# A minibinder against a Ktedonobacter ester cyclase

Target sequence: MTTELARGDKDIARQFYERAWNDADESVVDELLAEDFYNHELPDDNGQPHRERYKQAIRDTFTAFPDWKIDVYKIGDEGENVLMRYRCWGTHTGPGMGEPTGKRIEMEGATTVRVANGKIHEFWKRDNSSEAWKKLRSE

Starting binder sequence: SLEDFSEEDKEEMREYFKKNKEKLKKAKELFLKSGKPALTISEMFDVINEVFDLDEFFDYLQFHFKHFPGKEGLSPEFFETFDALAN

The predicted pose of the binder on its target:
Amino acid sequence: MTTELARGDKDIARQFYERAWNDADESVVDELLAEDFYNHELPDDNGQPHRERYKQAIRDTFTAFPDWKIDVYKIGDEGENVLMRYRCWGTHTGPGMGEPTGKRIEMEGATTVRVANGKIHEFWKRDNSSEAWKKLRSE
Amino acid sequence: SLEDFSEEDKEEMREYFKKNKEKLKKAKELFLKSGKPALTISEMFDVINEVFDLDEFFDYLQFHFKHFPGKEGLSPEFFETFDALAN
């Protein structure tokens, strides 16, 4: 891909999210997350590299929700920071996260990633996922 | 400081600060109660998420990174600028 046609940081962030969370494509982690990738939403004392923890999150989500989808519907950038609003959803028909409940969940979030040299280095988010998980556990 | 901003930037900031004056006052109260000299970006996310919904949160971050680039998160400079321009 030529640099004259690159959309820059927004395209990198959108491509990462769509391939990770629509296609269950773990290889995008190796391709688009930097070696020093740091997810500020994870505890540091696990010892596992943050890129590998991201791959595990993809696997776990699609195991429990084989139909998982994401829609990145608002994107902006300032400096190295790319800001996204997204919604995502799935139906709990797969194994994992307890016995399959058949329930559909939806959540929305706002995320910021720092992009430099064609790679994502840092990740922050806030979302309403706790309410979605409560719905999944309720009878 | 204020001298570092163009008049066009200051006018944009006045509009944003006045539109969001009451919520940013609450954010300032949370910042001061933290007792910290500055907040990291993660800590800023917590404060701003408490006072803004997700759309307002997105708008805040875009405003913040545009006008306070190179800052790690919330610092007294942000609220000093808010105090100067919101009125």
């Amino acid at each position: 891909m030529t640099t004259e046609l690159a959309r820059g940081d927004k395209d990198i962030a959108r491509q990462f999210y769509e391939r990770a969370w629509n296609d269950a494509d773990e290889s995008v982690v190796d391709e688009l997350l930097a070696e020093d990738f740091y997810n500020h939403e994870l505890p540091d004392d696990n010892g596992q590299p943050h890129r590998e923890r991201y791959k595990q999150a993809i696997r776990d989500t699609f195991t429990a929700f084989p139909d998982w989808k994401i829609d990145v519907y608002k994107i902006g950038d300032e400096g190295e920071n790319v800001l996204m609003r997204y919604r995502c959803w799935g139906t709990h028909t797969g194994p994992g996260m307890g016995e399959p409940t058949g329930k559909r969940i939806e959540m929305e979030g706002a995320t910021t990633v720092r992009v430099a040299n064609g790679k994502i280095h840092e990740f922050w988010k806030r979302d309403n996922s706790s309410e979605a998980w409560k719905k999944l556990r309720s009878e | 400081s204020l001298e570092d901003f163009s008049e066009e930037d200051k006018e944009e900031m006045r509009e944003y600060f006045k539109k969001n004056k009451e919520k940013l006052k609450k954010a300032k109260e949370l910042f001061l109660k933290s007792g910290k000299p500055a907040l990291t970006i993660s800590e800023m996310f917590d404060v701003i998420n408490e006072v803004f919904d997700l759309d307002e949160f997105f708008d805040y971050l875009q405003f913040h990174f545009k006008h306070f680039p190179g800052k790690e998160g919330l610092s007294p400079e942000f609220f000093e600028t808010f105090d100067a321009l919101a009125n």

The site on the ester cyclase consists mostly of strands. Binder helix 2 lies against target Trp124 and Arg126, while helix 3 crosses target Lys74, Glu78, Leu83, Arg85 and Glu108. Everything said here about structures and binding comes from computation, not measurement.

Each trial makes substitutions in the binder and is compared with the working design, the best so far.

## Side chains facing the strands

Q: What does p.Phe45Met + p.Phe65Ala do to the starting design?

A: Predicted binding is greatly reduced. Met45 keeps the phenylalanine's contacts with target Trp124 and Arg126. Ala65 still touches target Glu78 but no longer reaches Asn81 or Thr112, and binder Gln62 leaves Glu78. The missing ring at 65 is a plausible cause, though the pair cannot be separated.

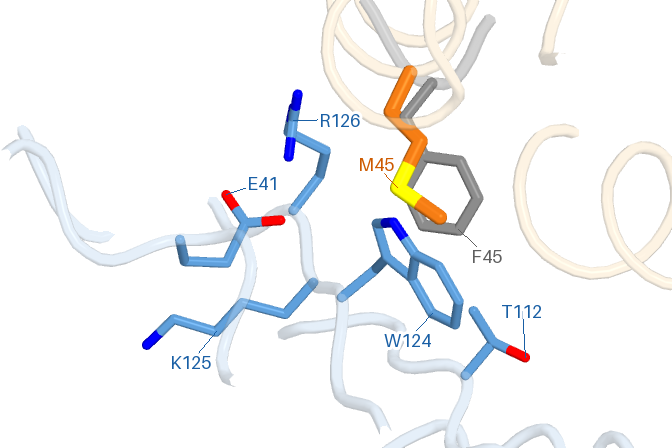
Position 45 in p.Phe45Met near target Trp124 and Arg126, with the old side chain gray, the new one orange and target residues blue. Dashes in these pictures mark polar contacts in a single prediction; only those that persist from model to model count as bonds in the text.

Q: How does p.Phe58His fare?

A: Computed binding goes down sharply. Phe58 rests against target Lys74, Ile75, Leu83, Met84 and Arg85, and histidine keeps all but Ile75. A smaller, more polar ring probably suits this largely nonpolar contact less well.

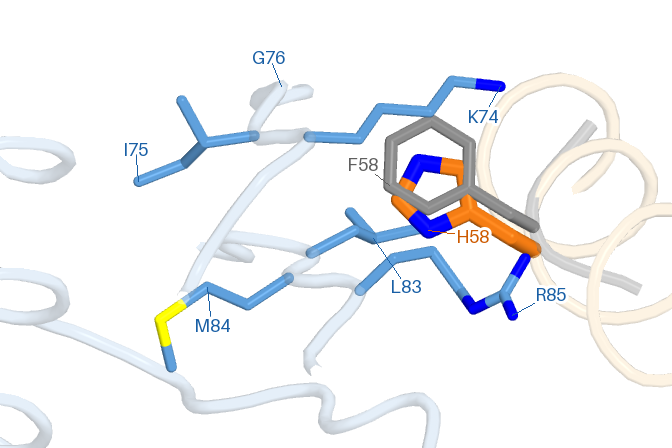
The p.Phe58His substitution beside target Lys74, Ile75, Leu83 and Arg85.

Q: What follows from p.Asp46Gln + p.Gln62Lys?

A: Predicted affinity decreases. Lys62 turns a packing contact with target Glu78 into a salt bridge, but neutral Gln46 gives up the bridge to target Arg126. Binder Ser42 also loses its backbone hydrogen bond to that arginine, while Leu54 gains target Gly109. Salt bridges are evidently not interchangeable here.

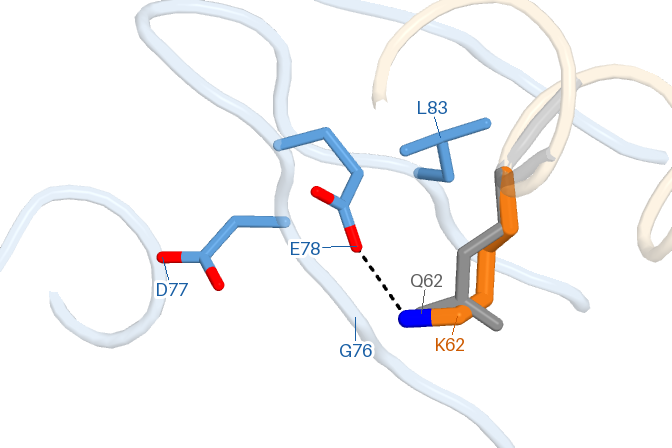
The p.Gln62Lys substitution near target Glu78 and Leu83.

Q: And p.Leu54Ala + p.Phe58Trp?

A: This variant is far inferior by the score. Ala54 leaves target Glu108 and only grazes Arg85, while Trp58 adds target Gly76 to the old contacts. Binder Asn49, Asp55 and Asp59 lose their partners, target Arg126, Arg85 and Lys74 respectively. Either size change could unsettle the helix.

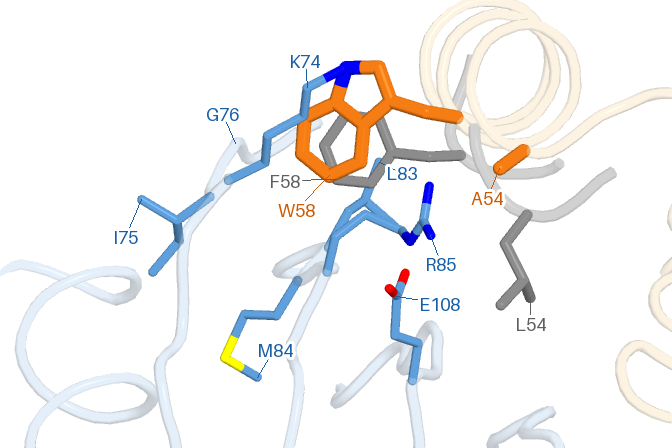
The p.Leu54Ala + p.Phe58Trp pair with target Lys74, Leu83, Arg85 and Glu108.

Q: What happens with p.Leu54Ala + p.Phe65Val?

A: The pair is expected to hurt badly, and the binder cannot be placed reliably. Both side chains shrink, which may remove support at target Glu108 and around Asn81 and Thr112 at once.

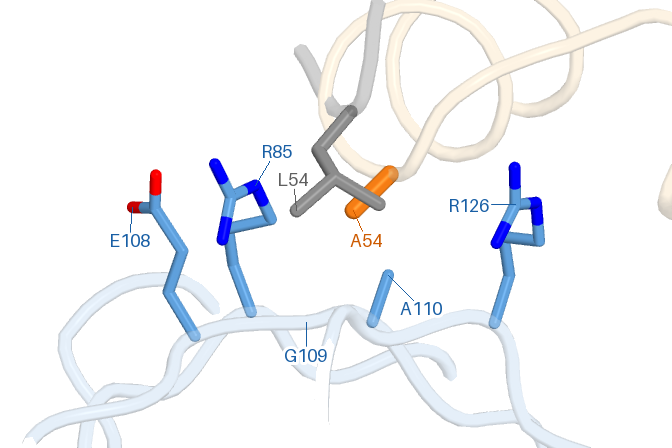
The p.Leu54Ala substitution near target Arg85, Glu108 and Ala110.

## Along helix 3

Q: Does p.Tyr60Phe make a difference?

A: Predicted binding is essentially unchanged. Neither ring stays in contact with the target, so the hydroxyl has no apparent interface role.

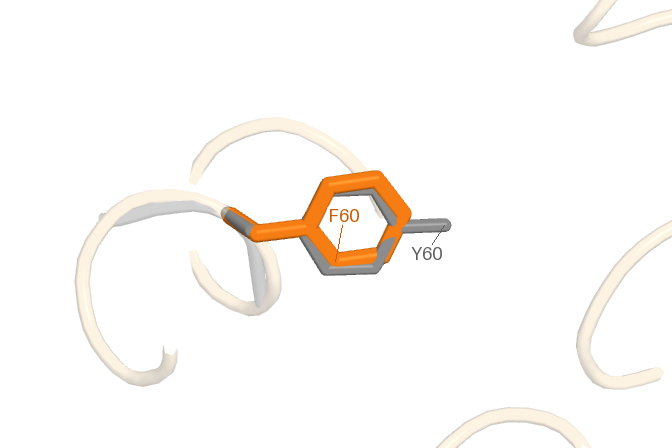
The p.Tyr60Phe substitution, with no target residue close enough to draw.

Q: What about p.Asp59Leu?

A: Computed binding holds about level, and the working design stays. The salt bridge to target Lys74 disappears, as does binder Gln62's contact with target Glu78. Both seem dispensable, as exposed polar contacts competing with water often are.

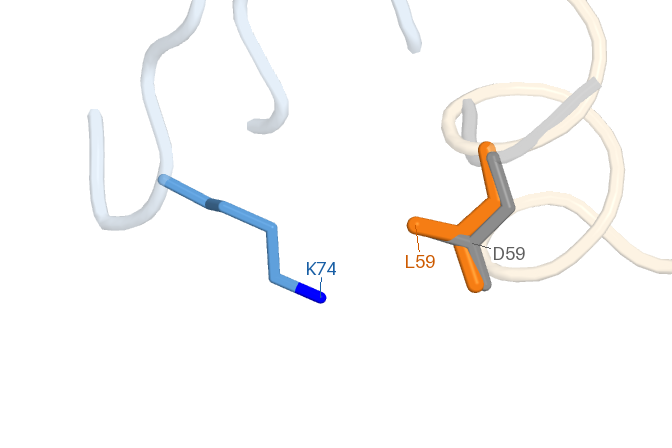
The p.Asp59Leu substitution beside target Lys74.

Q: How does p.Leu54Ile compare?

A: Predicted affinity decreases. Isoleucine trades target Glu108 for Arg85, Gly109 and Ala110, so touching more residues is not enough. Branching close to the backbone may fit this spot, or the helix, less well.

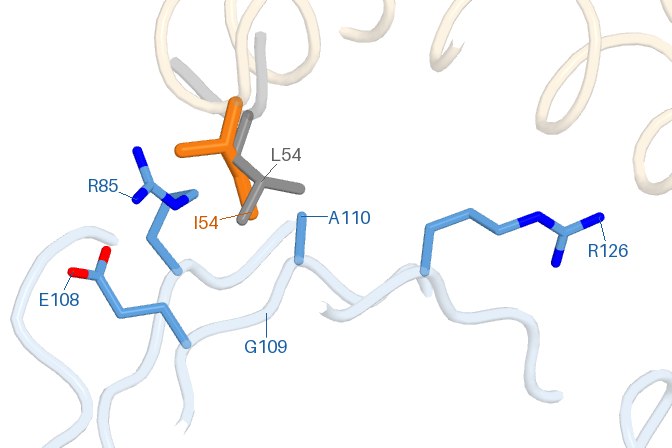
The p.Leu54Ile substitution among target Arg85, Glu108, Gly109 and Ala110.

Q: What is the effect of p.Asp55Ile?

A: Computed binding goes down steeply, leaving no trustworthy model of the complex. Isoleucine cannot replace the aspartate's salt bridge to target Arg85, which appears to matter much more than the bridge to Lys74.

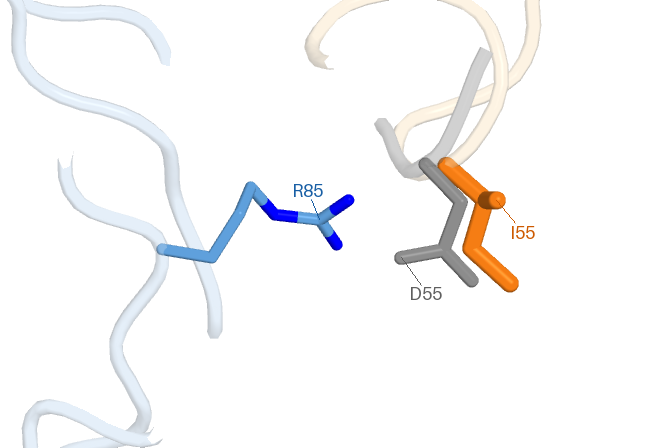
The p.Asp55Ile substitution beside target Arg85.

## Across helices 2 and 3

Q: Where does p.Ser42Val lead?

A: Predicted binding is greatly reduced. Valine keeps the backbone hydrogen bond to target Arg126 and touches His40, while binder Leu54 gains target Gly109. However, serine's hydrogen bond to target Trp124 is gone, suggesting that a small polar group suits this position.

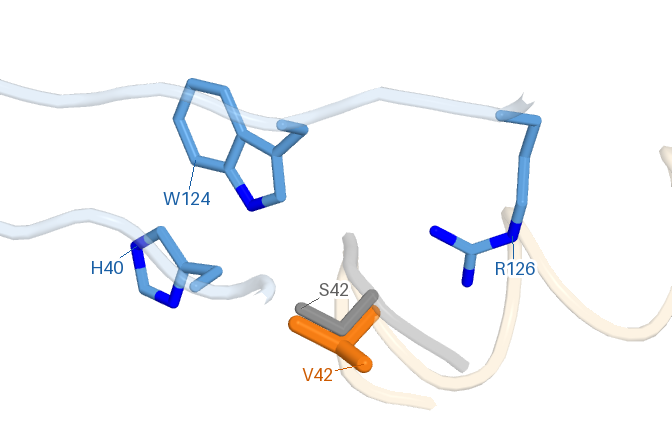
The p.Ser42Val substitution near target His40, Trp124 and Arg126.

Q: What does p.Leu61Phe do?

A: It is expected to hurt. Both side chains lie against target Leu83, so the contacts do not explain the decline.

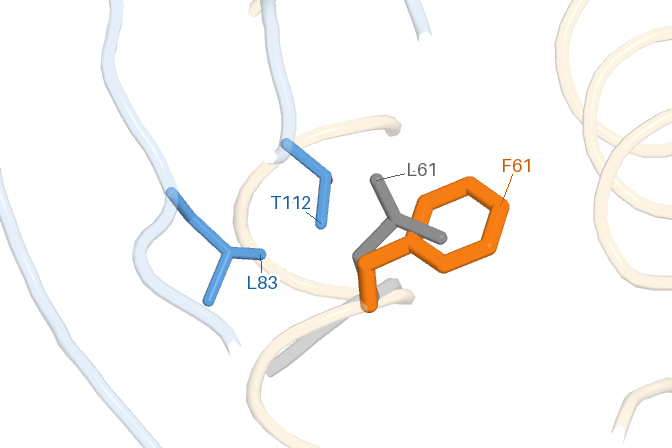
The p.Leu61Phe substitution near target Leu83 and Thr112.

Q: And the combination p.Leu61Phe + p.Phe65Leu?

A: Predicted affinity decreases sharply. Phe61 now also reaches target Thr112, which Leu65 exchanges for Leu83, and binder Ser42 loses its hydrogen bonds to target Trp124 and Arg126. The drop exceeds that with p.Leu61Phe alone, implying an added cost from leucine at 65.

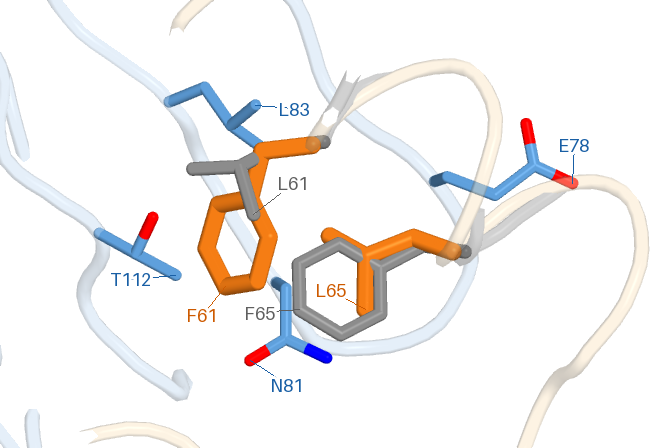
The p.Leu61Phe + p.Phe65Leu pair with target Glu78, Asn81, Leu83 and Thr112.

Q: How does p.Asp46Tyr turn out?

A: It is inferior by the score. As with glutamine here, the salt bridge to target Arg126 and binder Ser42's backbone hydrogen bond both vanish, which argues for a negative charge at 46. Binder Lys71 also approaches target Arg114, possibly adding repulsion.

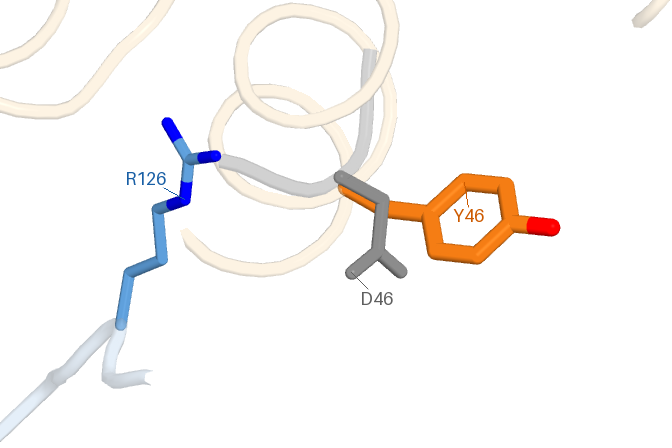
The p.Asp46Tyr substitution beside target Arg126.

## Helix 3, from position 54 to 66

Q: What comes of p.Leu54Met + p.Phe57Ala?

A: Predicted binding is improved, and this becomes the working design. Met54 keeps target Glu108 and extends to Arg85, Gly109 and Asp127. Ala57 gives up the ring's contacts with target Ala110 and Arg126, and binder Gln62 leaves target Glu78. Removing the ring may let the flexible methionine settle in, but neither substitution is tested alone.

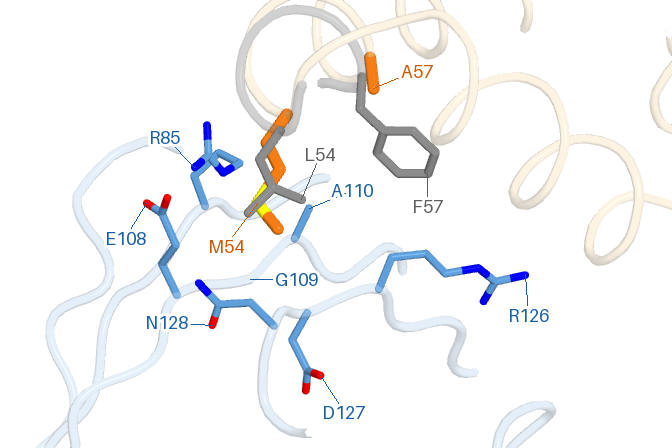
The p.Leu54Met + p.Phe57Ala pair near target Arg85, Glu108, Arg126 and Asp127.

Q: On this background, what does p.Phe58Val + p.Gln62Lys do?

A: Computed binding goes far down, and the binder's position becomes uncertain. In the working design, Phe58 and Gln62 both touch target Leu83. Valine probably covers too little of the ring's patch, though lysine may contribute.

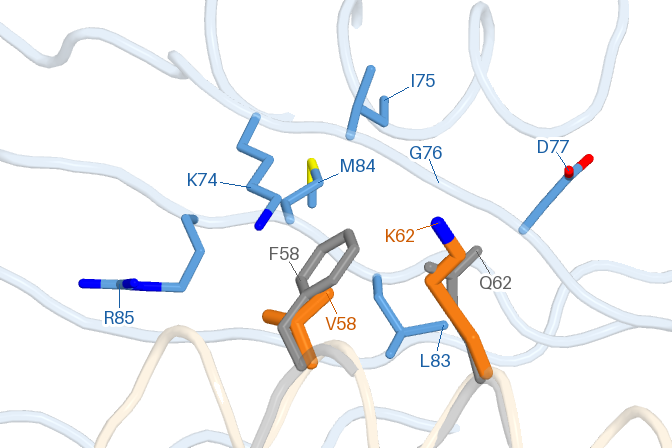
The p.Phe58Val + p.Gln62Lys variant laid onto the earlier design's pose, near target Lys74, Leu83 and Arg85.

Q: What about p.Phe65Thr?

A: Predicted affinity decreases greatly, with no dependable binding arrangement. Phe65 here spans target Glu78, Asn81, Leu83 and Thr112, a surface threonine is probably too small to cover. This single substitution shows that position 65 matters by itself.

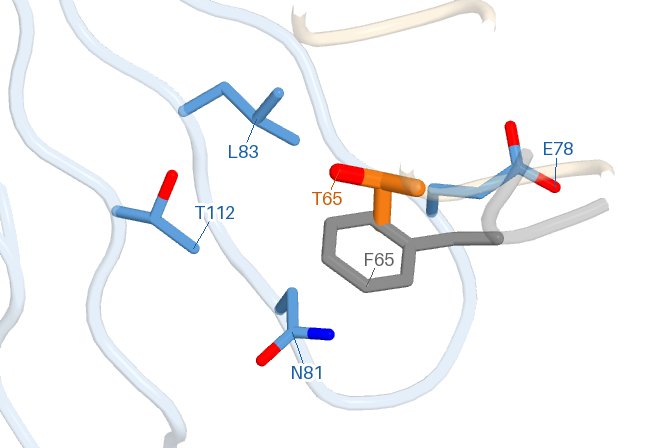
The p.Phe65Thr substitution among target Glu78, Asn81, Leu83 and Thr112.

Q: How does p.Phe65Leu + p.Lys66Asn fare?

A: It is far inferior by the score, and again the modelled placement is unreliable. The pair removes the ring and shortens a neighbor that rests on target Glu78. Their shares are unknown, but the result fits the other replacements at 65.

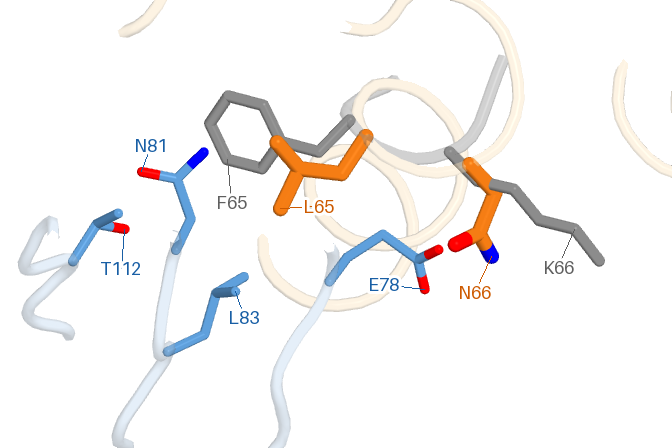
The p.Phe65Leu + p.Lys66Asn variant laid onto the earlier design's pose, near target Glu78, Asn81 and Thr112.

## The patch at target Trp124 and Arg126

Q: What is the effect of p.Phe45Leu?

A: Predicted affinity increases, and the substitution joins Met54 and Ala57 in the working design. Leucine keeps target Trp124 and Arg126 while dropping the contact with Thr112 that Phe45 makes in this background. A more compact nonpolar side chain may sit more comfortably here.

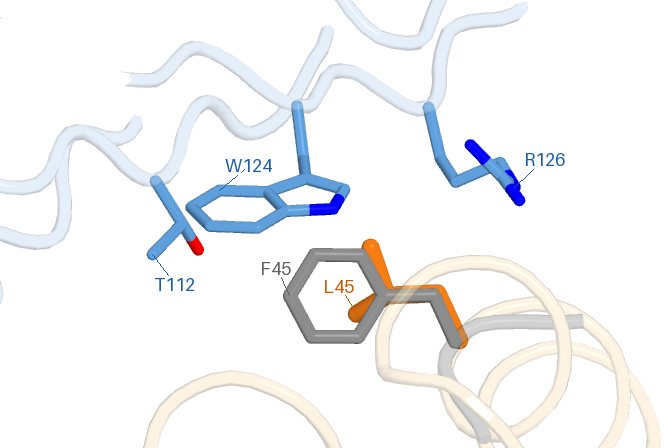
The p.Phe45Leu substitution near target Thr112, Trp124 and Arg126.

Q: And p.Leu45Tyr?

A: Predicted binding is reduced, so leucine stays. Tyrosine retains target Trp124 and Arg126, packs against Thr112, and hydrogen-bonds to that threonine's side chain and backbone. These bonds may not repay the cost of accommodating a larger ring and burying its hydroxyl.

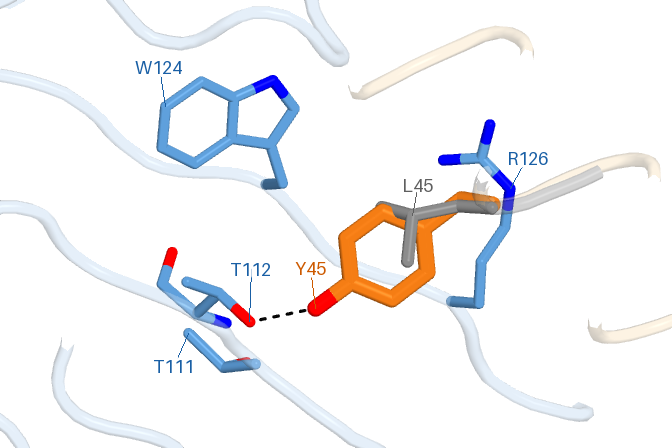
The p.Leu45Tyr substitution near target Thr112, Trp124 and Arg126.

## The interface as a whole

The best design carries p.Phe45Leu + p.Leu54Met + p.Phe57Ala. It is far superior to the start by the score, and its interface is predicted with confidence.

Final binder sequence: SLEDFSEEDKEEMREYFKKNKEKLKKAKELFLKSGKPALTISEMLDVINEVFDMDEAFDYLQFHFKHFPGKEGLSPEFFETFDALAN

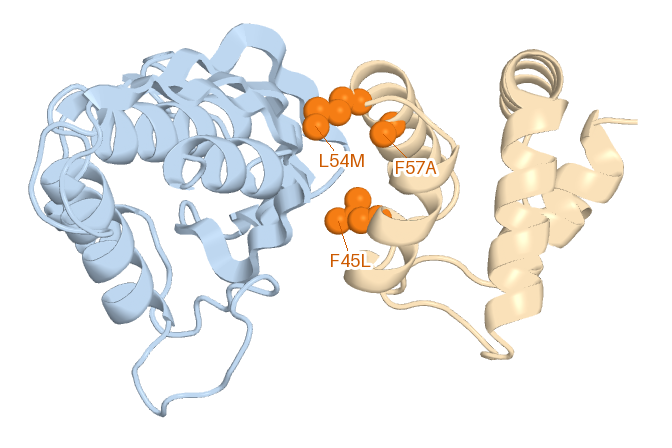
The whole final complex, with the target pale blue, the binder pale orange and side chains that differ from the start as orange spheres.

On helix 3, the predictions favor phenylalanine at 58, over target Ile75 and Leu83, and at 65, over target Asn81 and Thr112. Between them, Leu61 is preferred to a ring. Met54 with a small Ala57 is the favored combination near target Glu108.

On helix 2, they favor compact, nonpolar Leu45 against target Trp124 and Arg126, with small, polar Ser42 nearby. Aspartates at 46 and 55 supply the negative charges for target Arg126 and Arg85. Positions 59 and 60 tolerate the substitutions tried.

The predictions argue against replacing the rings at 58 or 65, neutralizing 46 or 55, and placing valine at 42, isoleucine at 54 or tyrosine at 45. On this target, extra contacts alone do not ensure better predicted binding.